# Designing a minibinder against a mycobacterial HxlR-type protein

Target, an HxlR-type helix-turn-helix domain-containing protein from Mycobacterium: MPGAEVQMLTKTRPDIGPLQALLATISNKWVTVVFELLTGADELSYGELHRQTKGVSRKMLSATLRDLVRDGLVRRRADTRAVPQRVYYRLTDLGQSLSVTLDDLRMWADAHLEVIAAARRSYYGSAEQGRERSGSPRPHADRAPHVVSGDGFGGRGK

Starting binder, 64 residues: SPRGRRRREAIAALDEALNDYEDLRRRLARAERSGSDDVEEIKRLIRATLMYIGVLQIPIISSS

Predicted complex (target, then binder):
Amino acid sequence: MPGAEVQMLTKTRPDIGPLQALLATISNKWVTVVFELLTGADELSYGELHRQTKGVSRKMLSATLRDLVRDGLVRRRADTRAVPQRVYYRLTDLGQSLSVTLDDLRMWADAHLEVIAAARRSYYGSAEQGRERSGSPRPHADRAPHVVSGDGFGGRGK
Amino acid sequence: SPRGRRRREAIAALDEALNDYEDLRRRLARAERSGSDDVEEIKRLIRATLMYIGVLQIPIISSS
Repeated sequence: MPGAEVQMLTKTRPDIGPLQALLATISNKWVTVVFELLTGADELSYGELHRQTKGVSRKMLSATLRDLVRDGLVRRRADTRAVPQRVYYRLTDLGQSLSVTLDDLRMWADAHLEVIAAARRSYYGSAEQGRERSGSPRPHADRAPHVVSGDGFGGRGK
Repeated sequence: SPRGRRRREAIAALDEALNDYEDLRRRLARAERSGSDDVEEIKRLIRATLMYIGVLQIPIISSS
């Protein structure tokens, strides 16, 4: 019984793809705003969502909602009895399950916000203090965030 | 590398999100003092911003 199905799960595809797609979807700040709004209500119309997402363009909100519907996290419903027709959005059961996970991440981030911010300050401070230290790096200075060449994107001149 | 690019993008987004959080906290304090109707909206945005900060940790931490 075990051979074919186990091998299909381990060999047929890189199932990292669905996880990566999910992470890409939820690494959008408007996604977390939409989740907060829909968690607090049964359904919201497109207009209600847009009104409560000040600063988002209609194009960005529409794309965000489309991605959430595509990924099965949000359900879209057209109310054909309304004139003009109104469109409503709500979390699916899967979306509600993910909202619990997102709330755990919120609590984790809230609990560690000082550590997160201090790590950033220490990283930037170490880069500057490397020139101010009196001689040699500390024995653990190689743990300093010397991998910050990522800011090179902002300094990339075309 | 693509993994390095994702990490750098998440770090830049994290900086912006932390600034947004601090701005929202200041706005909340003002709204509470003035009795503004905006208090609940601002609280929702704070929760959403903390969720986003939490999500951003995944590519930062897992990419080492």

The site is mostly helical. The binder's second helix lies across target residues from Leu23 to Leu37 and from Leu102 to Ile116, while its first helix reaches target Leu113, Arg120 and Tyr124.

All structures here, and all verdicts on binding, are computed rather than measured. Each step changes the binder and is compared with the parent sequence, the best design up to that point.

## Step 1

Problem: Summarise the predicted binding consequence of serine in place of Glu16, threonine in place of Tyr52 and tryptophan in place of Ile53.

Solution: Greatly reduced predicted binding, with no reliable pose. In the parent sequence, Tyr52 covers target Ser27, Asn28 and Lys29, Ile53 meets target Ala109 and Leu113, and Glu16 has no steady partner. Tryptophan may be too bulky here, but its effect is not isolated.

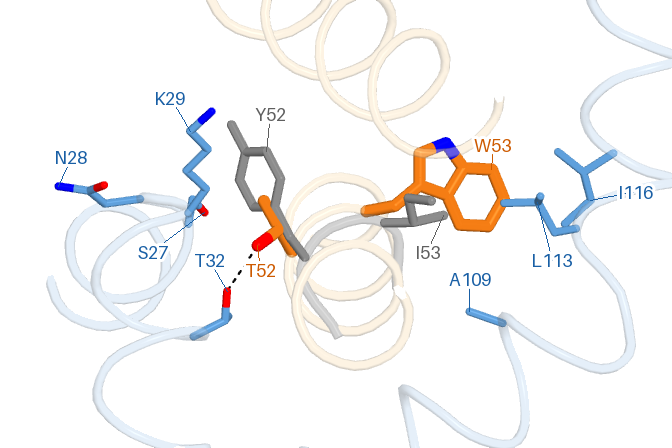
Threonine at 52 and tryptophan at 53 near target Lys29 and Leu113, with old side chains gray, new ones orange and target residues blue. The close-ups each come from a single predicted structure, whose polar contacts are dashed; the text counts only contacts that most of the models share.

## Step 2

Problem: Do aspartate in place of Glu41, leucine in place of Arg47 and valine in place of Tyr52 improve complementarity with the target?

Solution: No, predicted binding worsens sharply, and the binder cannot be placed confidently. Glu41 forms a salt bridge with target Lys54, and Arg47 with target Glu36. Leucine cannot pair with an acid, and valine, like threonine, branches near the backbone and favors helices poorly. Either could contribute.

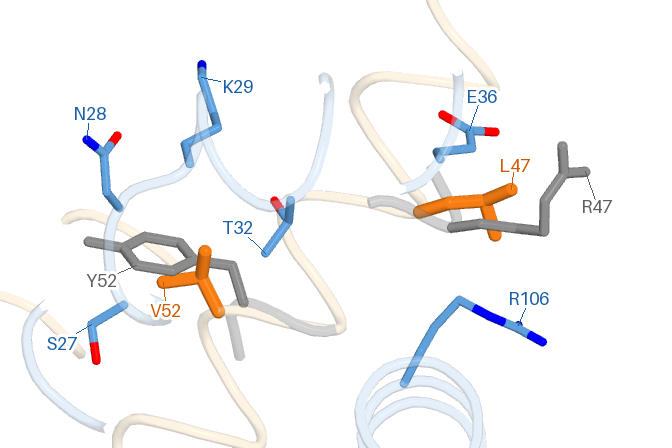
Valine at 52 and leucine at 47, with target Lys29, Glu36 and Arg106.

## Step 3

Problem: Should I prioritize aspartate in place of Glu16, tyrosine in place of Glu41 and leucine in place of Met51?

Solution: No, predicted binding falls. Met51 reaches target Thr32, Glu36, Leu102 and Arg106; leucine gives up Glu36 and Arg106 and picks up Leu105. Tyr41 trades the salt bridge for a hydrogen bond to the target's Gln52 backbone, Asp16 has no partner, and the pose shifts. Flexible methionine may fit position 51 better.

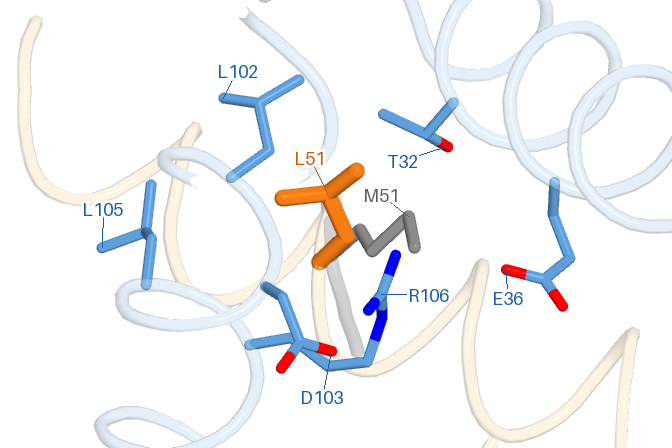
Leucine at 51 among target Thr32, Leu102, Leu105 and Arg106.

## Step 4

Problem: What is the expected effect of tryptophan in place of Leu14, lysine in place of Glu16 and threonine in place of Ala48?

Solution: Much weaker predicted binding. Trp14 keeps target Ile116 and Arg120, and Lys16 makes no steady contact. Thr48 retains alanine's contacts with target Thr32 and Val33 and adds Glu36, but the binder shifts and loses packing at positions 47, 52 and 53. Extra bulk at 48 may push the helix away.

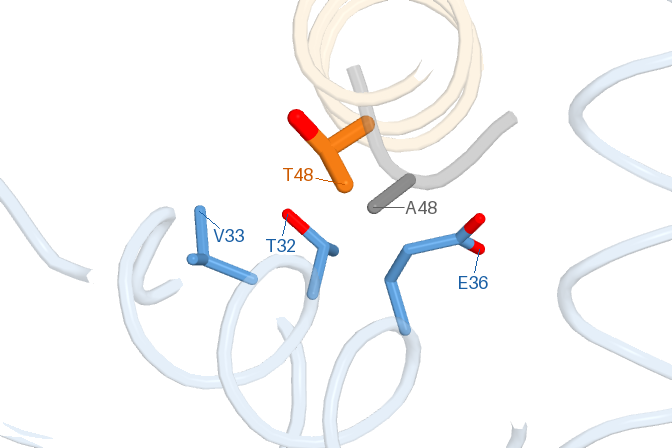
Threonine at 48 beside target Thr32, Val33 and Glu36.

## Step 5

Problem: Is the fit improved by glutamate in place of Asp38 and methionine in place of both Glu41 and Leu45?

Solution: Yes, predicted binding improves, and this becomes the parent sequence. Met41 exchanges the salt bridge to target Lys54 for packing against target Leu37 and Gln52. Met45 keeps target Val33 and adds Leu37, while position 38 stays free of steady contacts. Covering this nonpolar patch plausibly outweighs the lost charge pair.

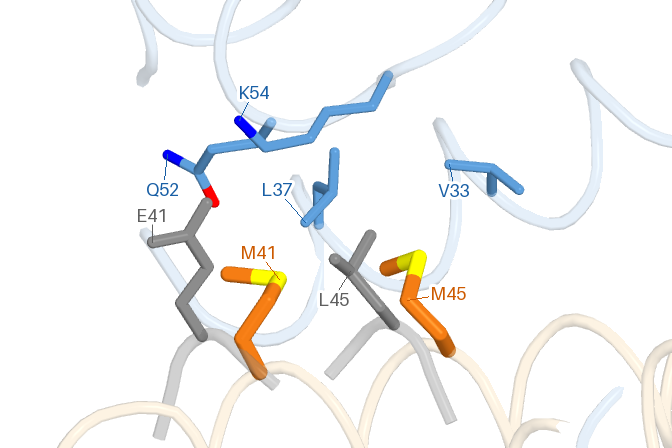
Methionines at 41 and 45, with target Val33, Leu37, Gln52 and Lys54.

## Step 6

Problem: Should I favor asparagine in place of Tyr52, valine in place of Ile58 and valine in place of Pro59?

Solution: Yes, predicted binding rises, and all three changes carry forward. Tyrosine rests against target Asn28 and Lys29; asparagine hydrogen-bonds to the target's Ser27 backbone and touches Lys29 and Thr32. Val58 stays on target Leu23, and Val59 joins it. Removing proline may also steady the helix, so the credit cannot be divided.

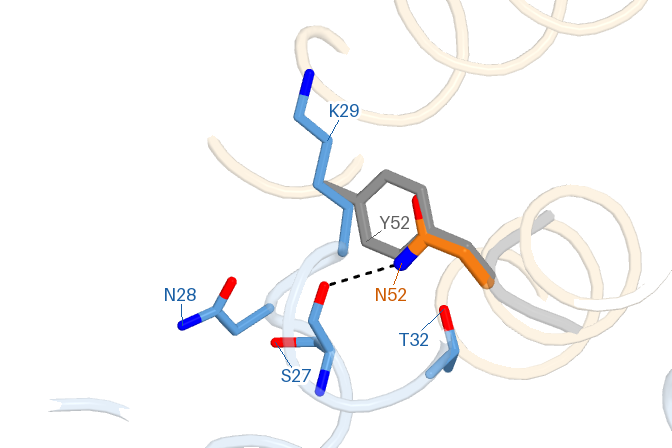
Asparagine at 52 beside target Ser27, Asn28, Lys29 and Thr32.

## Step 7

Problem: Summarise the predicted effect of methionine in place of Leu14, asparagine in place of Leu18 and alanine in place of Arg44.

Solution: Reduced predicted binding. Position 14 loses target Arg120, and position 18 loses target Leu113. Arg44 grips target Glu36 through a salt bridge and a backbone hydrogen bond, and lies against Leu37; alanine keeps only packing with Glu36. Both helices appear to loosen.

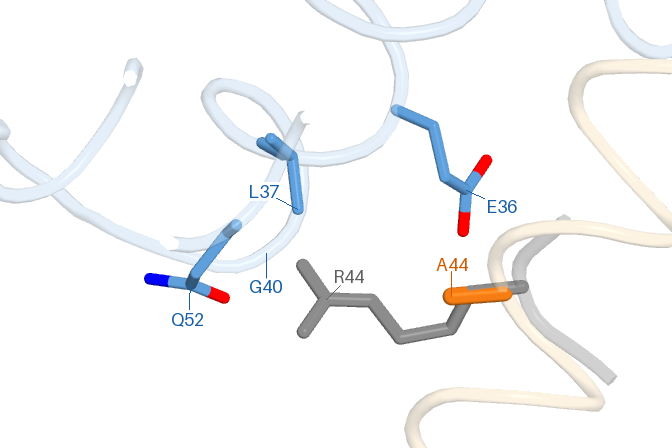
Alanine at 44 near target Glu36 and Leu37.

## Step 8

Problem: Do aspartate in place of Leu14, tryptophan in place of Asp15 and tyrosine in place of Leu18 improve complementarity?

Solution: No, modelled binding worsens. The salt bridge to target Arg120 moves from position 15 to 14, replacing leucine's packing, and Trp15 finds no partner. Tyr18 keeps target Leu113. The original arrangement, offering Arg120 both an acid and a nonpolar neighbor, seems preferable.

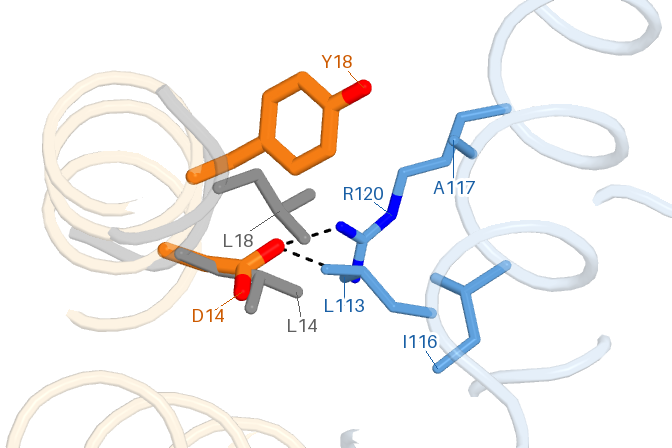
Tyrosine at 18 and aspartate at 14, with target Leu113 and Arg120.

## Step 9

Problem: Should I prioritize lysine in place of Glu38, methionine in place of Arg44 and methionine in place of Gln57?

Solution: No, predicted binding falls. Met44 still lies against target Glu36 and Leu37 but loses arginine's salt bridge and hydrogen bond. Met57 adds target Ile116 to Trp108, and Lys38 contacts nothing steadily. Together with step 7, this suggests that position 44 needs polar interactions as well as length.

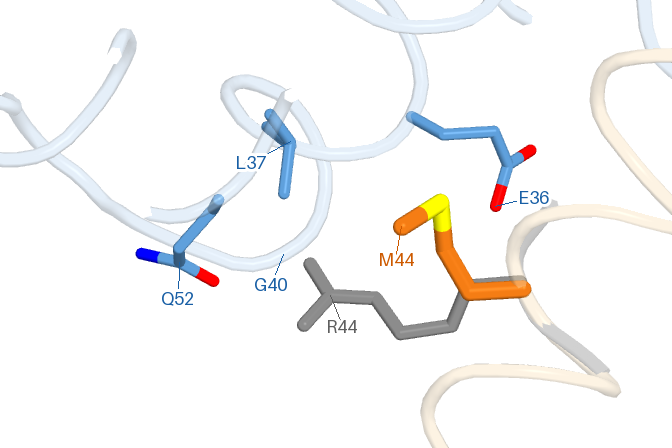
Methionine at 44 beside target Glu36 and Leu37.

## Step 10

Problem: What is predicted for asparagine in place of Leu56, isoleucine in place of Ser62 and asparagine in place of Ser63?

Solution: Enhanced predicted binding, giving a new parent sequence. Leu56 only grazes target Ser27, whereas asparagine hydrogen-bonds to its backbone. Ile62 settles against target Leu23, which serine hardly reaches, and Asn63 gains a hydrogen bond to target Gln20. Each new side chain matches its partner's chemistry, so all may contribute.

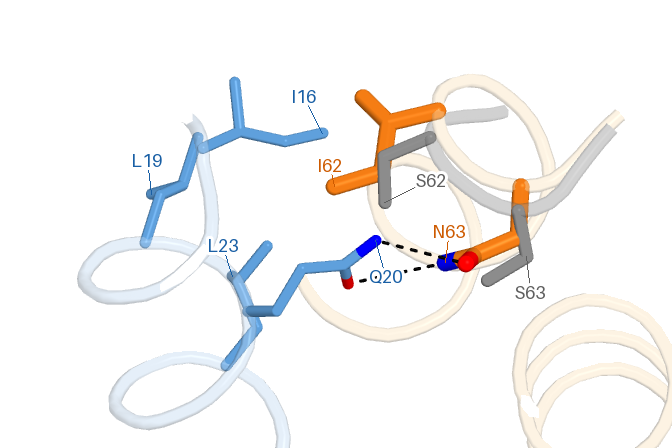
Isoleucine at 62 and asparagine at 63, with target Leu19, Gln20 and Leu23.

## Step 11

Problem: Is complementarity improved by phenylalanine in place of Leu18, alanine in place of Gly54 and leucine in place of Gln57?

Solution: No, predicted binding is essentially unchanged, so the parent sequence stays. Phe18 adds target Leu113 and Ile116 to Ala117 and Arg120. Ala54 meets target Leu105, and Leu57 adds target Ile116. However, binder Leu14 and Ile53 lose contacts on the same surface, suggesting that packing is merely redistributed.

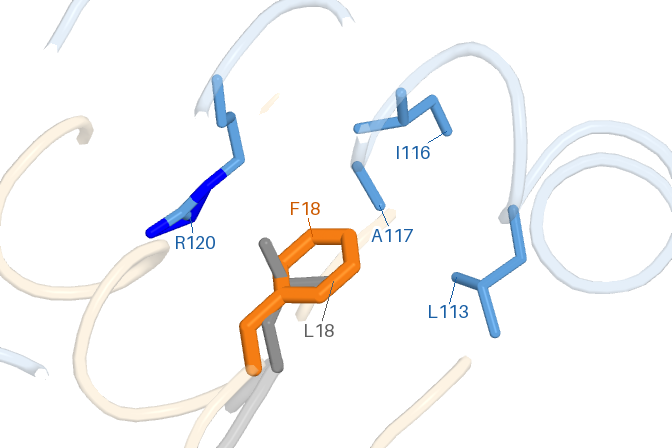
Phenylalanine at 18 among target Leu113, Ile116, Ala117 and Arg120.

## Step 12

Problem: Should I choose aspartate in place of Gln57, serine in place of Ile62 and glutamate in place of Asn63?

Solution: No, expected binding falls. Ser62 scarcely reaches target Leu23, and Glu63 loses the hydrogen bond to target Gln20, undoing contacts gained in step 10. Asp57 keeps target Trp108 and adds Ile116, but a charge beside these nonpolar residues is probably costly.

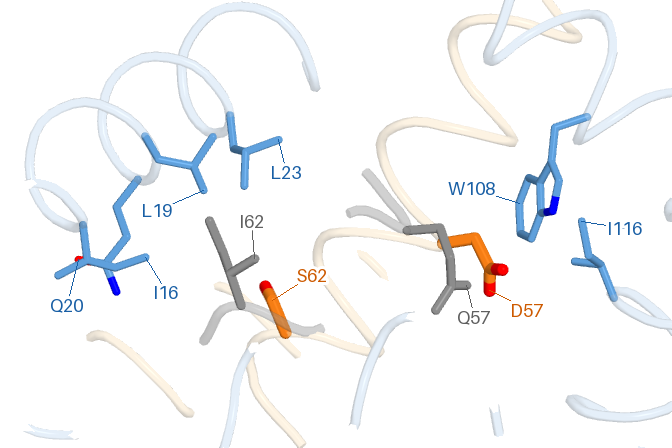
Aspartate at 57 and serine at 62, with target Leu23, Trp108 and Ile116.

## Step 13

Problem: Summarise the predicted consequence of histidine in place of Glu16, asparagine in place of Asp20 and isoleucine in place of Ala48.

Solution: Greatly reduced predicted binding. In this parent sequence, Glu16 and Asp20 both pair with target Lys29, and neither replacement does. Ile48 keeps target Val33 and Glu36 but loses Thr32, including the backbone hydrogen bond. Crowding at 48 and the lost charges are both plausible causes.

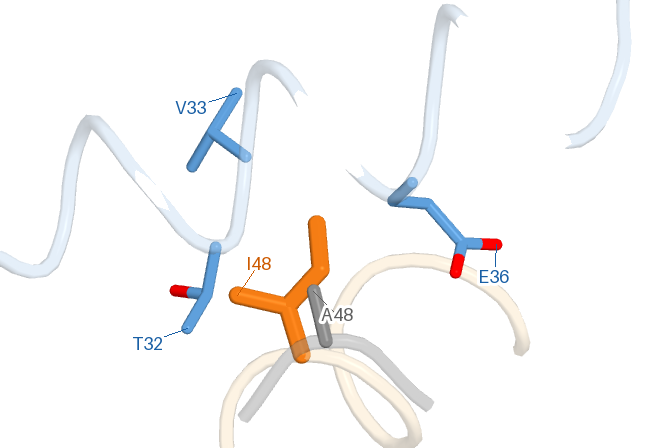
Isoleucine at 48 beside target Thr32, Val33 and Glu36.

## Step 14

Problem: Do glutamate in place of Asn52, leucine in place of Asn56 and valine in place of Gln57 improve the fit?

Solution: No, predicted binding worsens. Positions 52 and 56 both lose their hydrogen bonds to the target's Ser27 backbone. Glu52 touches target Lys29 without forming a salt bridge, and Val57 adds target Ile116 to Trp108. Unlike asparagine, neither glutamate nor leucine offers a side-chain donor, which may explain the decline.

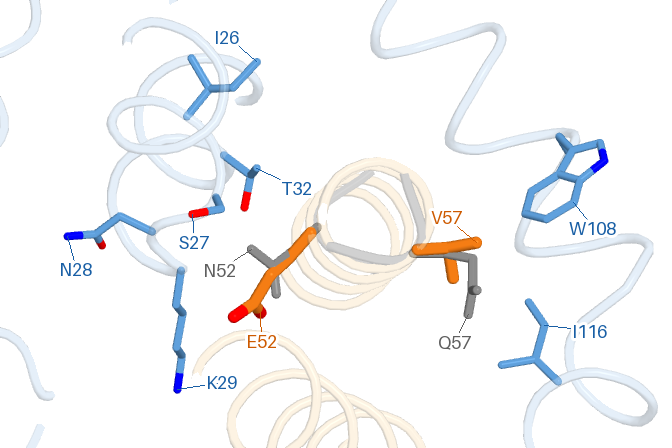
Glutamate at 52 and valine at 57, with target Ser27, Lys29 and Trp108.

## Step 15

Problem: Should I prioritize aspartate in place of Arg44, glutamine in place of Asn52 and leucine in place of Asn56?

Solution: No, predicted binding falls steeply. Gln52 in the binder preserves the hydrogen bond to the target's Ser27 backbone, while Leu56 only rests against that residue. Asp44 puts a negative charge beside target Glu36, turning attraction into repulsion. That may be why this loss exceeds those seen with neutral residues at 44.

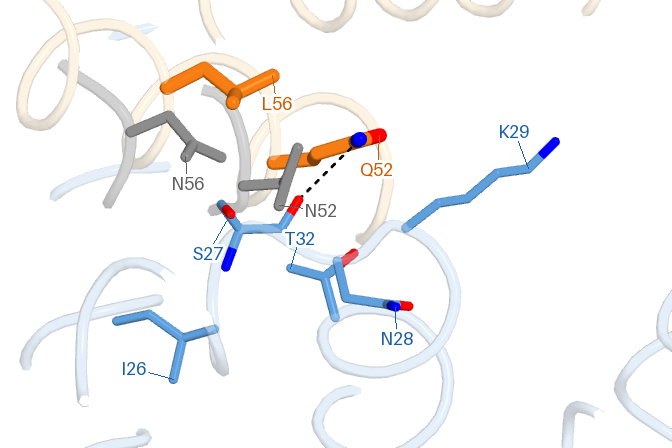
Glutamine at 52 and leucine at 56, with target Ile26, Ser27 and Lys29.

## Step 16

Problem: What is the expected effect of lysine in place of Tyr21, leucine in place of Arg47 and proline in place of Ile53?

Solution: Far weaker predicted binding, with no dependable pose. Tyr21 and Ile53 normally cover target Leu113, and Arg47 pairs with target Glu36. Proline may kink the main binding helix. Leucine at 47 accompanies a lost pose here and in step 2, though never as the only change.

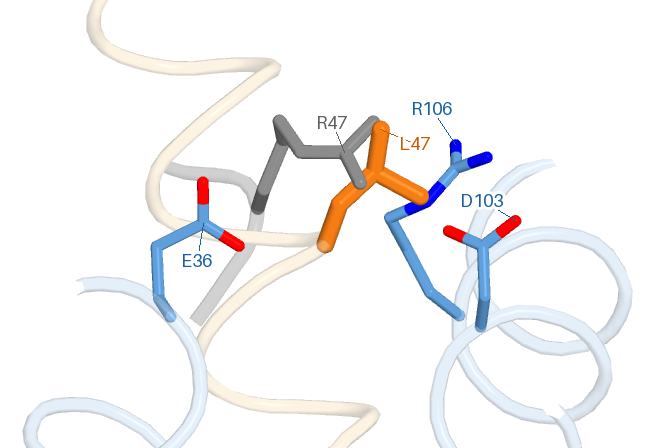
Leucine at 47, with the variant laid onto the parent sequence's pose, near target Glu36, Asp103 and Arg106.

## Step 17

Problem: Do tryptophan in place of Tyr21, histidine in place of Ala48 and valine in place of Gly54 improve complementarity?

Solution: No, predicted binding worsens greatly, and the placement becomes uncertain. All three side chains grow: position 21 faces target Leu113, position 48 target Thr32 and Val33, and position 54 target Leu105, Trp108 and Ala109. Crowding seems likely, especially as every variant enlarging position 48 fares much worse.

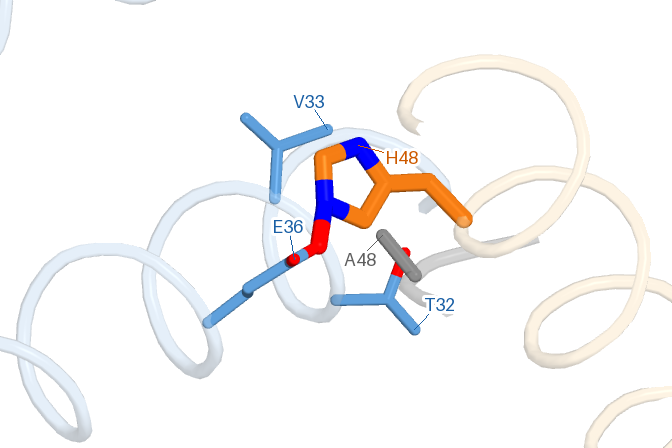
Histidine at 48, with target Thr32, Val33 and Glu36.

## What the target wants

The best design comes from step 10 and includes the changes of steps 5 and 6. Its interface is confidently modelled, and its predicted binding is far better than the starting binder's.

Final binder: SPRGRRRREAIAALDEALNDYEDLRRRLARAERSGSDEVEMIKRMIRATLMNIGVNQVVIIINS

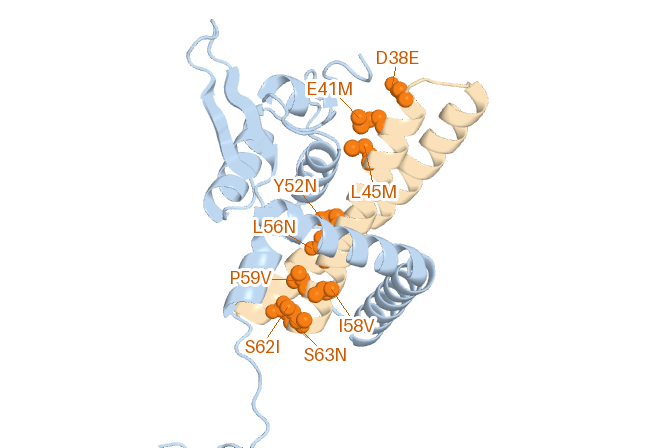
The final complex, with the target pale blue, the binder pale orange and side chains that differ from the start as orange spheres.

Because changes always come in groups, the preferences at single positions are inferences. Along the binder's second helix, the predictions favor a small alanine at 48 against target Thr32, flanked by arginines at 44 and 47 for target Glu36. They favor methionines at 41, 45 and 51, and asparagines at 52 and 56 to hydrogen-bond with the target's Ser27 backbone. Ile53 covers target Leu113, and Val58, Val59 and Ile62 cover target Leu23, with Asn63 reaching target Gln20.

On the first helix, they favor nonpolar packing at 14, 18 and 21, with Asp15 facing target Arg120 and acids at 16 and 20 facing target Lys29.

The predictions argue against bulk at 48, an acid at 44, leucine at 47 and proline at 53. They also give little reason to add packing against target Ile116 from position 57, since no variant doing so improves on its parent sequence.